Scientist: The target is tyrosine--tRNA ligase from Triticum, possibly just one domain of it: MMRAQVNLKIKQAFCPPKIVDKNPCLEYIQYIVFPWFDKFEVVRKENNGGNKTFLTMDELVADYEAGDLHPADVKPALAKAINEILKPVRDHFNSSSEAKILLNTVKKYRVSN

The starting design is a nanobody, numbered sequentially rather than by an antibody scheme: QVQLQESGGGLVQPGGSLRLSCAASGDVSSIDFVGWYRQSPGKQRELVATISSDGRTAHVYSVKGRFTISRENAKNAWYLQMNSLKPEDTGVYYCHAYNEDREESWGQGTQVTVSS

Computed backbone of the complex, before any changes:
């Protein structure tokens, strides 16, 4: 998925203020970002709470439910994290030989499991 | 700028129903979420339910199954259908709009009193 498509999908994602239950943006953080990075980094203005790196999902949930972490700050941070995960994959597919090696490795790994 | 006006509050017996309305004017196309908040006596304003511009909804656990947020198609109006009302639902109910640029608008509130 291209960077513009990721940004658009996250912009359109349901991220209700203060509500964690069945919140797709928080689900992406819980099930994709934290398993990949063991953290979630938020960049925001001091007036909005300042920069914060969340080291656990529980810490994130506490701030989100309290209203201390706003959807307008979550979405850019999530888009950045997803694009960082996908950048090596995109760069790989732009190189035909490297893309073939990666695809074969992934296929081999999935077949052995 | 978005201006909000609530209506539909009143006195109702436990187990009764009310439907709150929120009418919006101004730059309503910029609205990302509309929410209903309530403020019980001596407490802070708390979120009750919210609806996105594309119609997806979320409700806090204490009202799930009893309250339903909705939007009037082709109008700039939102509703909170409140069923099975309890005394603890008593408070001032506020309509809230939040846009993509984190700008917020609040209505003036409508009183809901659930009492025998």
């Amino acid at each position: 998925m291209m960077r513009a498509q990721v940004n658009l999908k996250i912009k359109q994602a349901f991220c209700p203020p203060k509500i964690v239950d069945k919140n797709p943006c928080l689900e992406y953080i819980q099930y994709i970002v934290f398993p990949w990075f063991d953290k979630f980094e938020v960049v925001r203005k001091e007036n909005n709470g300042g920069n914060k790196t969340f080291l656990t999902m529980d810490e994130l949930v506490a701030d989100y439910e309290a209203g201390d972490l706003h959807p307008a700050d979550v979405k850019p941070a999530l888009a950045k994290a997803i694009n960082e995960i996908l950048k090596p994959v995109r760069d790989h597919f732009n190189s035909s030989s490297e893309a073939k090696i990666l695809l074969n490795t992934v296929k081999k790994y999935r077949v052995s499991n | 700028q978005v201006q909000l006006q609530e209506s539909g509050g009143g006195l109702v017996q436990p187990g009764g129903s009310l439907r709150l309305s929120c009418a919006a004017s101004g730059d309503v196309s910029s609205i990302d979420f509309v929410g209903w908040y309530r403020q019980s006596p001596g407490k802070q304003r708390e979120l009750v339910a919210t609806i996105s511009s594309d119609g997806r909804t979320a409700h806090v656990y204490s009202v799930k199954g009893r309250f339903t947020i909705s939007r009037e198609n082709a109008k700039n109006a939102w509703y909170l259908q409140m069923n099975s009302l309890k005394p603890e639902d008593t408070g001032v109910y506020y309509c809230h709009a939040y846009n993509e640029d984190r700008e917020e608008s609040w209505g003036q509130g409508t009183q809901v009193t659930v009492s025998s």

How does it sit?

Colleague: It covers two patches. At a target loop, binder F33 lies against F14, P16 and P17, while binder S52, R56 and A58 also meet F14, and framework L47 meets K18 and I19. Binder R56 hydrogen-bonds to the target's Q12 backbone. At the other patch, CDR3's Y98 rests on target H70, and its R102 forms a salt bridge with target D73. Every structure and every effect on binding here is a computer's judgment, not a measurement.

Scientist: In the first round, does S52W do anything to binding at all?

Colleague: Yes, it is predicted to weaken it. This CDR2 serine sits against target F14, and the variant has no reliable placement. Tryptophan may be too bulky there.

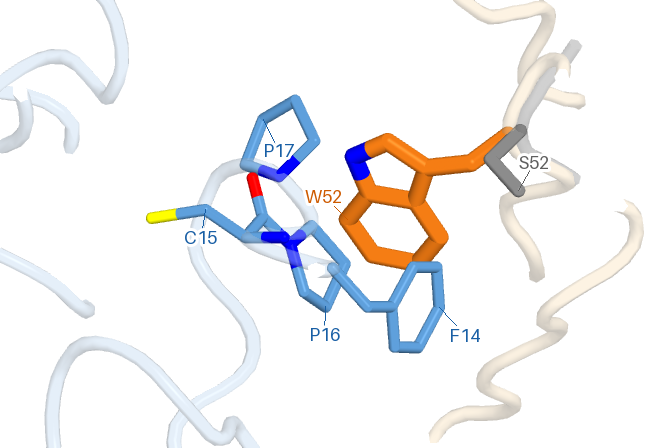
S52W laid onto the earlier pose near target F14 to P17, with the old side chain gray, the new one orange and target residues blue. Throughout, dashed lines are the polar contacts of just the one model drawn; the description keeps to bonds found in a majority of the models.

Scientist: Rank E100D+D101G+R102Y against the working design, still our starting one.

Colleague: The working design is predicted to bind more strongly, and the variant's pose is uncertain. Tyrosine cannot replace R102's salt bridge to target D73, a possible cause, but these CDR3 substitutions come together.

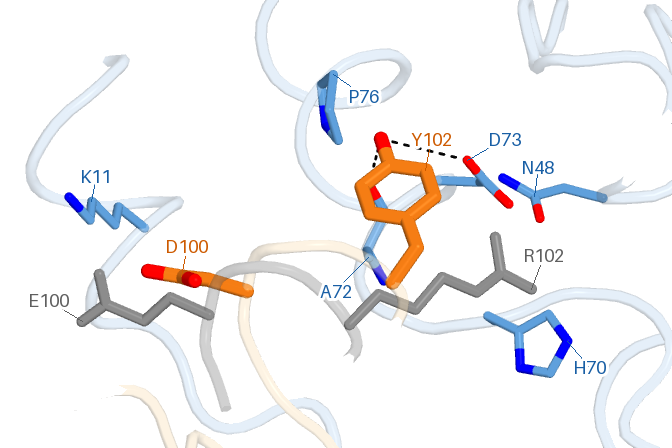
R102Y and E100D near target K11, N48, H70 and D73.

Scientist: What is the expected outcome of T57A+D101G?

Colleague: Likely improved, so both carry forward. CDR2 position 57 only grazes target F14 either way, and 101 has no lasting contact. Elsewhere, binder Y98 gains a hydrogen bond to target H70, and binder K64 is no longer near the similarly charged target K22. The benefit may be indirect.

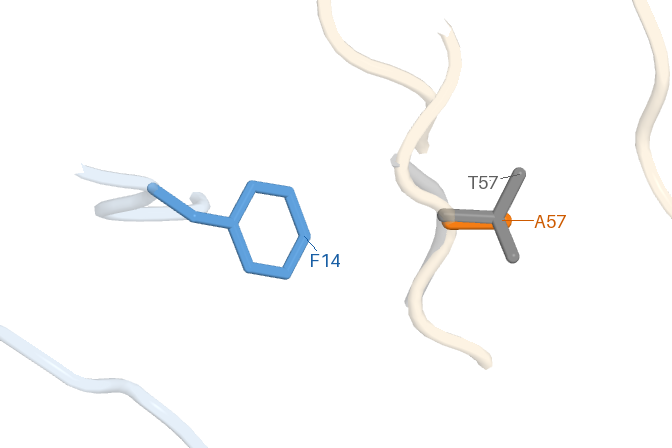
T57A beside target F14.

Scientist: Can T50F+E100I out-bind the working design?

Colleague: No, it is predicted to fall far short, with no dependable pose. CDR2's T50 touches target P16, where phenylalanine might crowd the loop. Isoleucine also removes the salt bridge that binder E100 now makes with target K75. Either could matter.

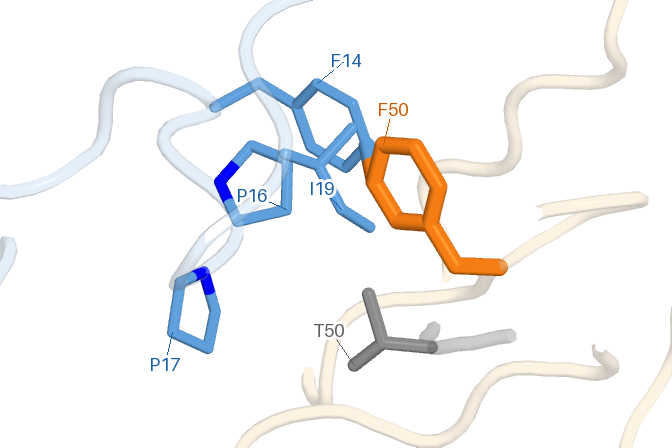
T50F near target F14, P16, P17 and I19.

Scientist: True or false: Y98L would cost some binding.

Colleague: False; it gains predicted binding and is kept. Leucine still meets target P17 and H70, without tyrosine's hydrogen bond to H70. Binder E100 loses its salt bridge and binder K64 returns near target K22, so the contacts don't explain the gain. Perhaps a smaller nonpolar side chain fits better.

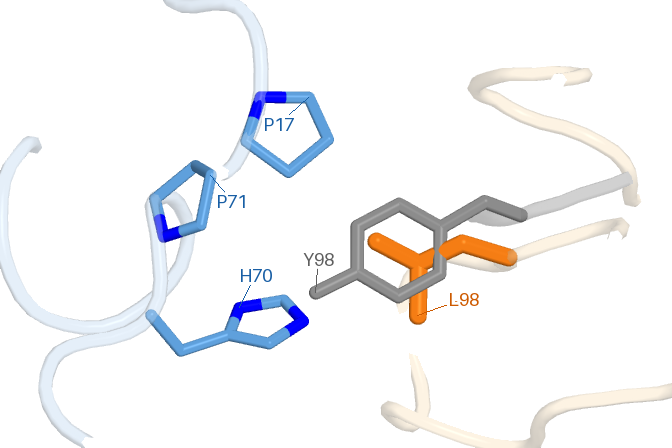
Y98L beside target P17, H70 and P71.

Scientist: Does R56D+L98R+R102Y undermine what the working design does well?

Colleague: Yes, severely in the prediction, and no pose is trustworthy. It removes the arginines that bond to target Q12 and D73 and puts a charge beside target P17. The blame can't be divided.

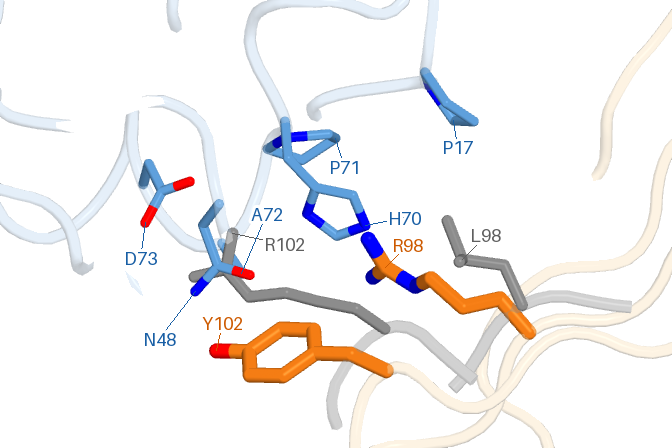
R102Y and L98R laid onto the earlier pose near target P17, N48, H70 and D73.

Scientist: Does T50V+A57N change binding?

Colleague: Yes, it weakens computed binding. Valine presses on target P17, which threonine only brushes at this stage, and asparagine remains marginal to target F14. Binder A58 loses contact with target P16, so CDR2 may sit less well.

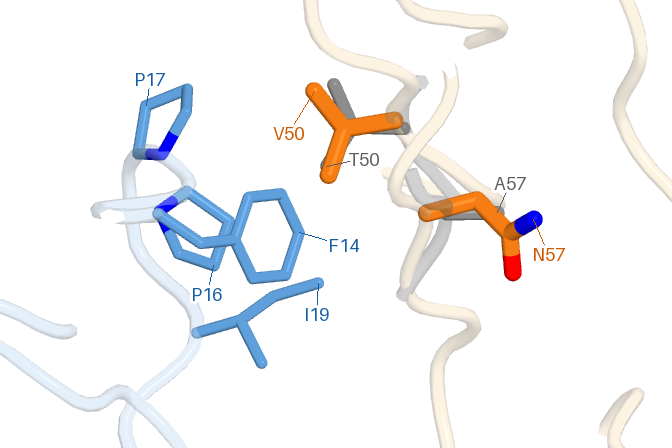
T50V and A57N near target F14, P16, P17 and I19.

Scientist: Which binds more strongly, R102H or the working design?

Colleague: The variant appears stronger in the prediction and takes over. Histidine keeps the contacts with target N48 and H70, and trades the salt bridge for a hydrogen bond and close contact with target D73. I infer that a compact polar ring suits this spot better than a long, flexible charge.

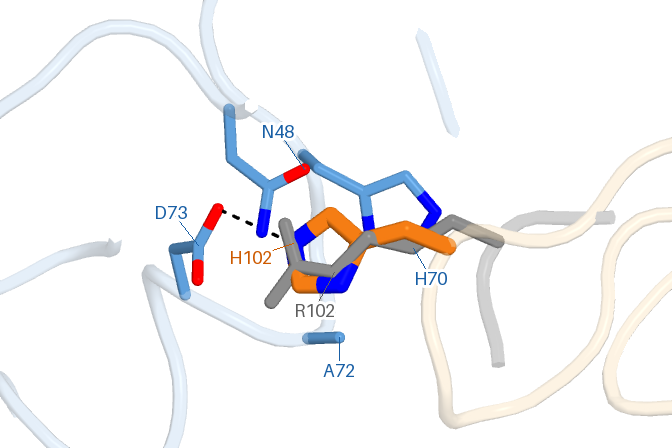
R102H among target N48, H70, A72 and D73.

Scientist: What should we expect from F33W+L98I+N99I?

Colleague: Likely better binding, and all three stay. In CDR1, tryptophan covers target F14 through P17 as phenylalanine does, with a broader ring that may suit the prolines. Binder I98 keeps target P17 but leaves H70, and I99 has no stable contact. Binder T50 now meets target P17 and binder H102 gains a hydrogen bond to target N48, though binder S52 leaves target F14. No single substitution can claim the credit.

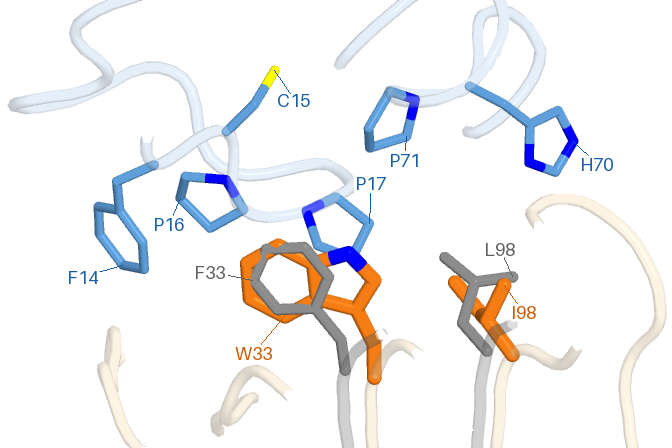
F33W and L98I near target F14 to P17, H70 and P71.

Scientist: Can E104D beat the working design?

Colleague: No, its predicted binding is weaker. This CDR3 glutamate just reaches target H70, and the shorter aspartate makes no steady contact. Binder T50 also slips off target P17, suggesting a shift beyond the substitution itself.

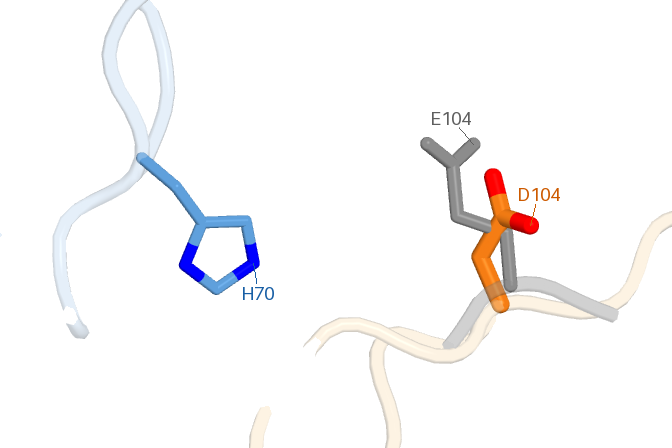
E104D near target H70.

Scientist: True or false: W33F+A57T+H102R would cost binding.

Colleague: True, much predicted binding is lost on restoring these starting residues. Phenylalanine touches the same target residues, and threonine still skims target F14. Arginine regains the salt bridge but loses histidine's snug contact with target N48, H70 and D73. Binder S52 regains target F14 while binder T50 loses P17. The result agrees with the earlier preference for H102, without isolating it.

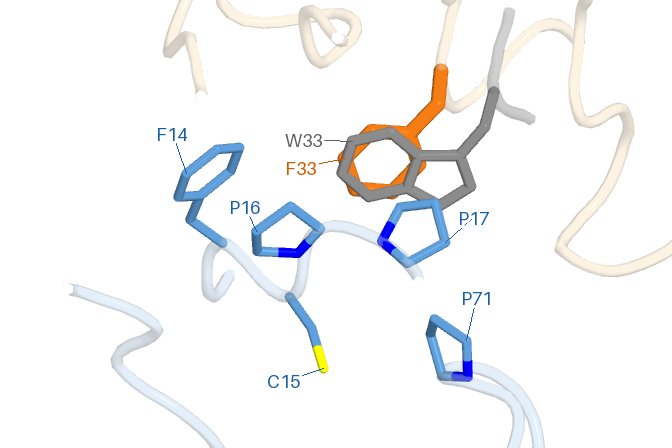
W33F against target F14 to P17 and P71.

Scientist: Does R56S undermine the working design?

Colleague: Yes, heavily, by prediction. Serine still touches target F14, but the hydrogen bond to the target's Q12 backbone disappears. As a lone substitution, it suggests that arginine's long reach to that backbone is an important anchor.

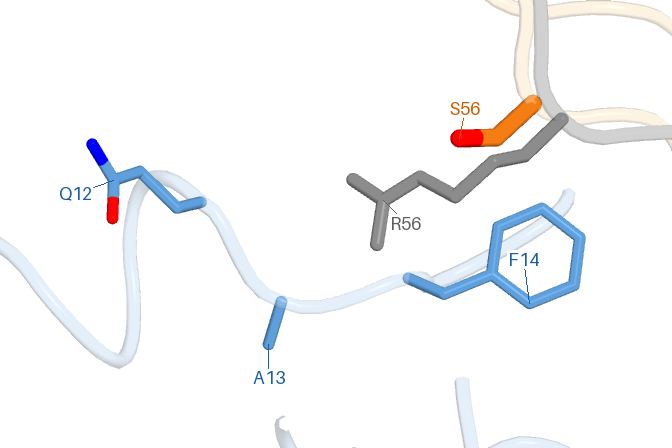
R56S near target Q12, A13 and F14.

Scientist: Does E104H do anything to binding?

Colleague: Not really, it is predicted to be neutral and isn't adopted. Both side chains just brush target H70. Considering aspartate too, reach may matter more here than negative charge.

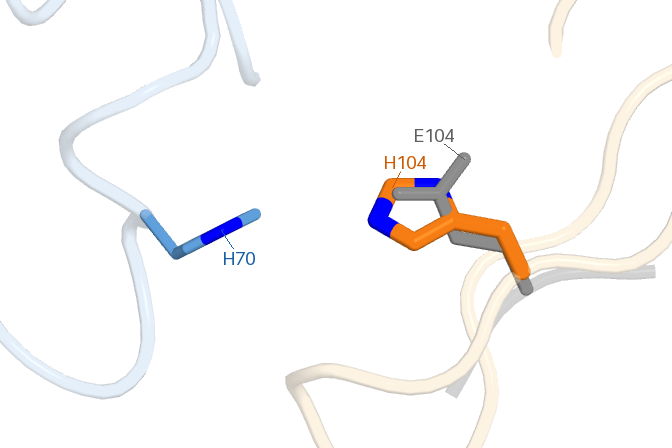
E104H near target H70.

Scientist: How does A58P rank against the working design?

Colleague: The working design is expected to bind much more strongly. Proline keeps alanine's contacts with target F14, P16 and I19. Binder Y61 even gains a hydrogen bond to target D21, and binder K64 leaves target K22, but binder T50 loses P17. Proline's rigid backbone might distort CDR2; the contacts alone don't account for so large a drop.

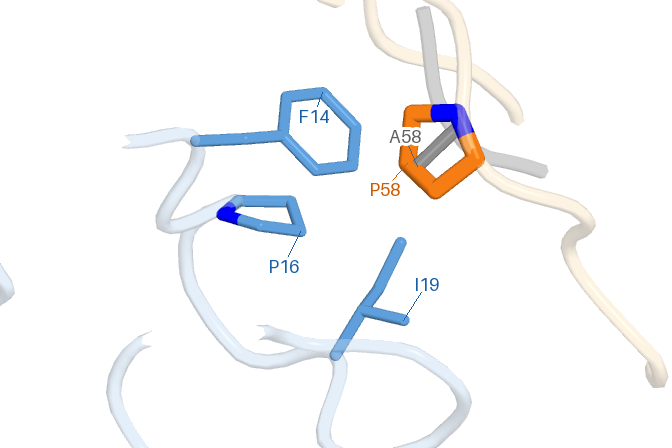
A58P against target F14, P16 and I19.

Scientist: What is the expected outcome of G101V?

Colleague: Likely greatly impaired. Glycine only skirts target H70 and A72, whereas valine rests on A72, and binder Y37 gains contact with target K18. Added contact doesn't explain a loss; CDR3 may need glycine's backbone freedom.

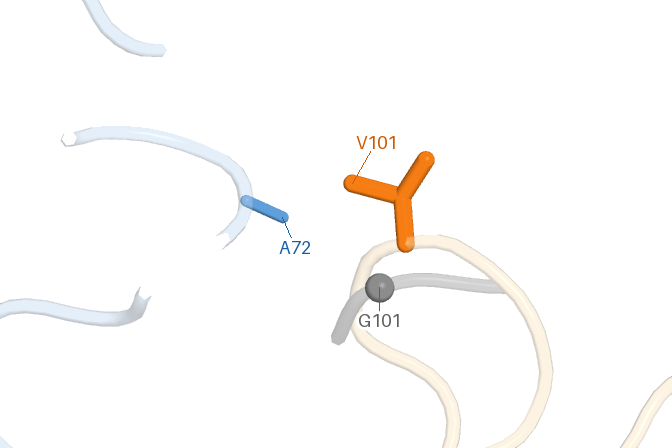
G101V beside target A72.

Scientist: Can T50S out-bind the working design?

Colleague: No, it falls well short in the prediction. Threonine sits against target P17, which serine, lacking the methyl group, hardly reaches. That packing probably matters, though valine's contact with P17 doesn't suffice alongside A57N.

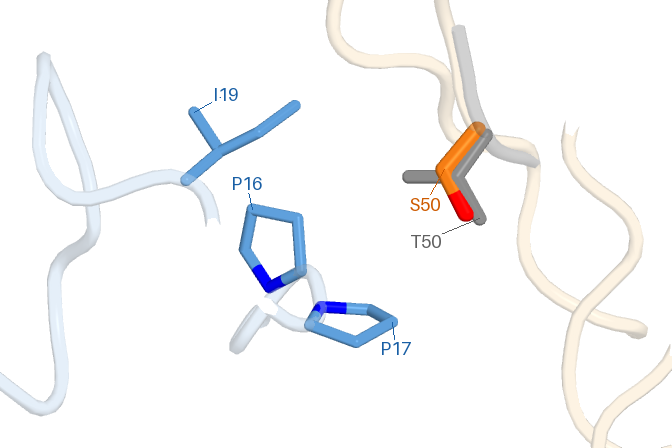
T50S near target P16, P17 and I19.

Scientist: True or false: R56Y+I98L would cost binding.

Colleague: True, the predicted loss is large, and the pose is unresolved. Binder R56 bonds to target Q12, and binder I98 lies on target P17. Leucine serves at 98 in earlier designs, so I suspect losing arginine, without proof.

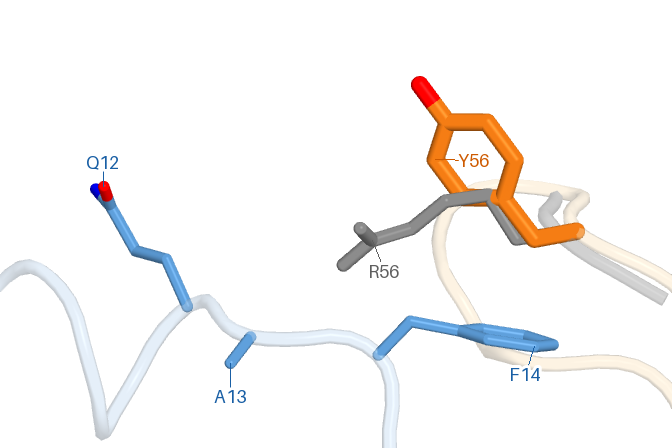
R56Y near target Q12, A13 and F14.

Scientist: Does W33L+A57L+H59M undermine the working design?

Colleague: Yes, computed binding drops sharply, with no convincing placement. Binder A57 and H59 only fringe target F14 and I19, respectively, while W33 spans target F14 through P17. Losing that aromatic surface is a plausible cause, though not an isolated one.

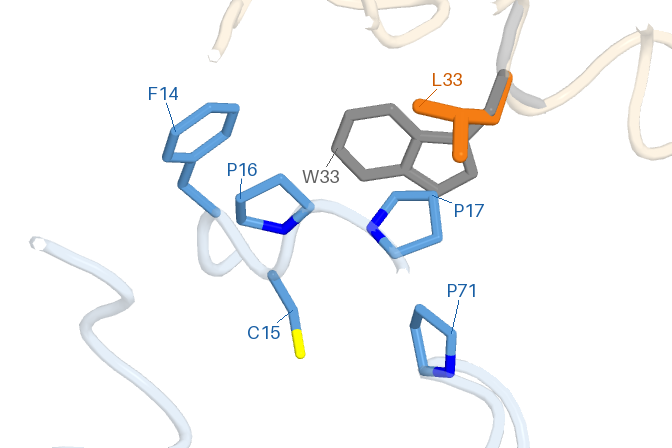
W33L laid onto the earlier pose near target F14 to P17 and P71.

Scientist: Which design comes out best overall?

Colleague: The one carrying F33W+T57A+Y98I+N99I+D101G+R102H, with a confidently modelled interface and far better predicted binding than the start: QVQLQESGGGLVQPGGSLRLSCAASGDVSSIDWVGWYRQSPGKQRELVATISSDGRAAHVYSVKGRFTISRENAKNAWYLQMNSLKPEDTGVYYCHAIIEGHEESWGQGTQVTVSS

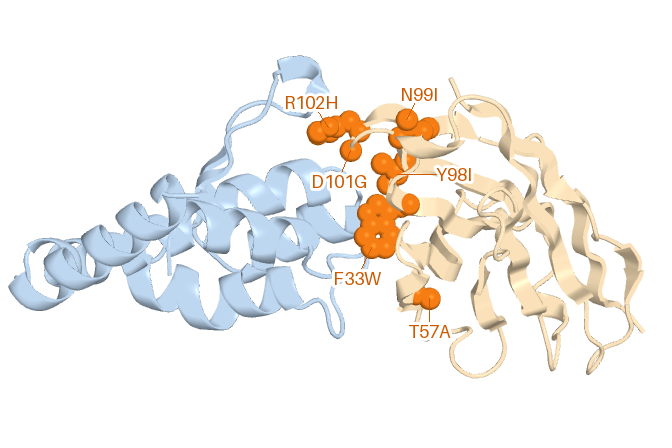
The final complex, with the target pale blue, the binder pale orange and side chains differing from the start as orange spheres.

Scientist: So what does this target want from a binder?

Colleague: The predictions favor close, largely nonpolar coverage of the target's F14 to I19 loop. On the binder, that means an aromatic at 33, tryptophan in the best design, plus threonine at 50, alanine at 58 and a branched aliphatic at 98. They favor polar anchors on either side: binder R56 reaching the target's Q12 backbone, and binder H102 hydrogen-bonding to target N48 and D73, with glycine beside it at 101.

They disfavor replacing R56, tryptophan at 52, proline at 58, valine at 101, serine at 50 and aspartate at 104. An extra contact or a salt bridge is no guarantee of better predicted binding here.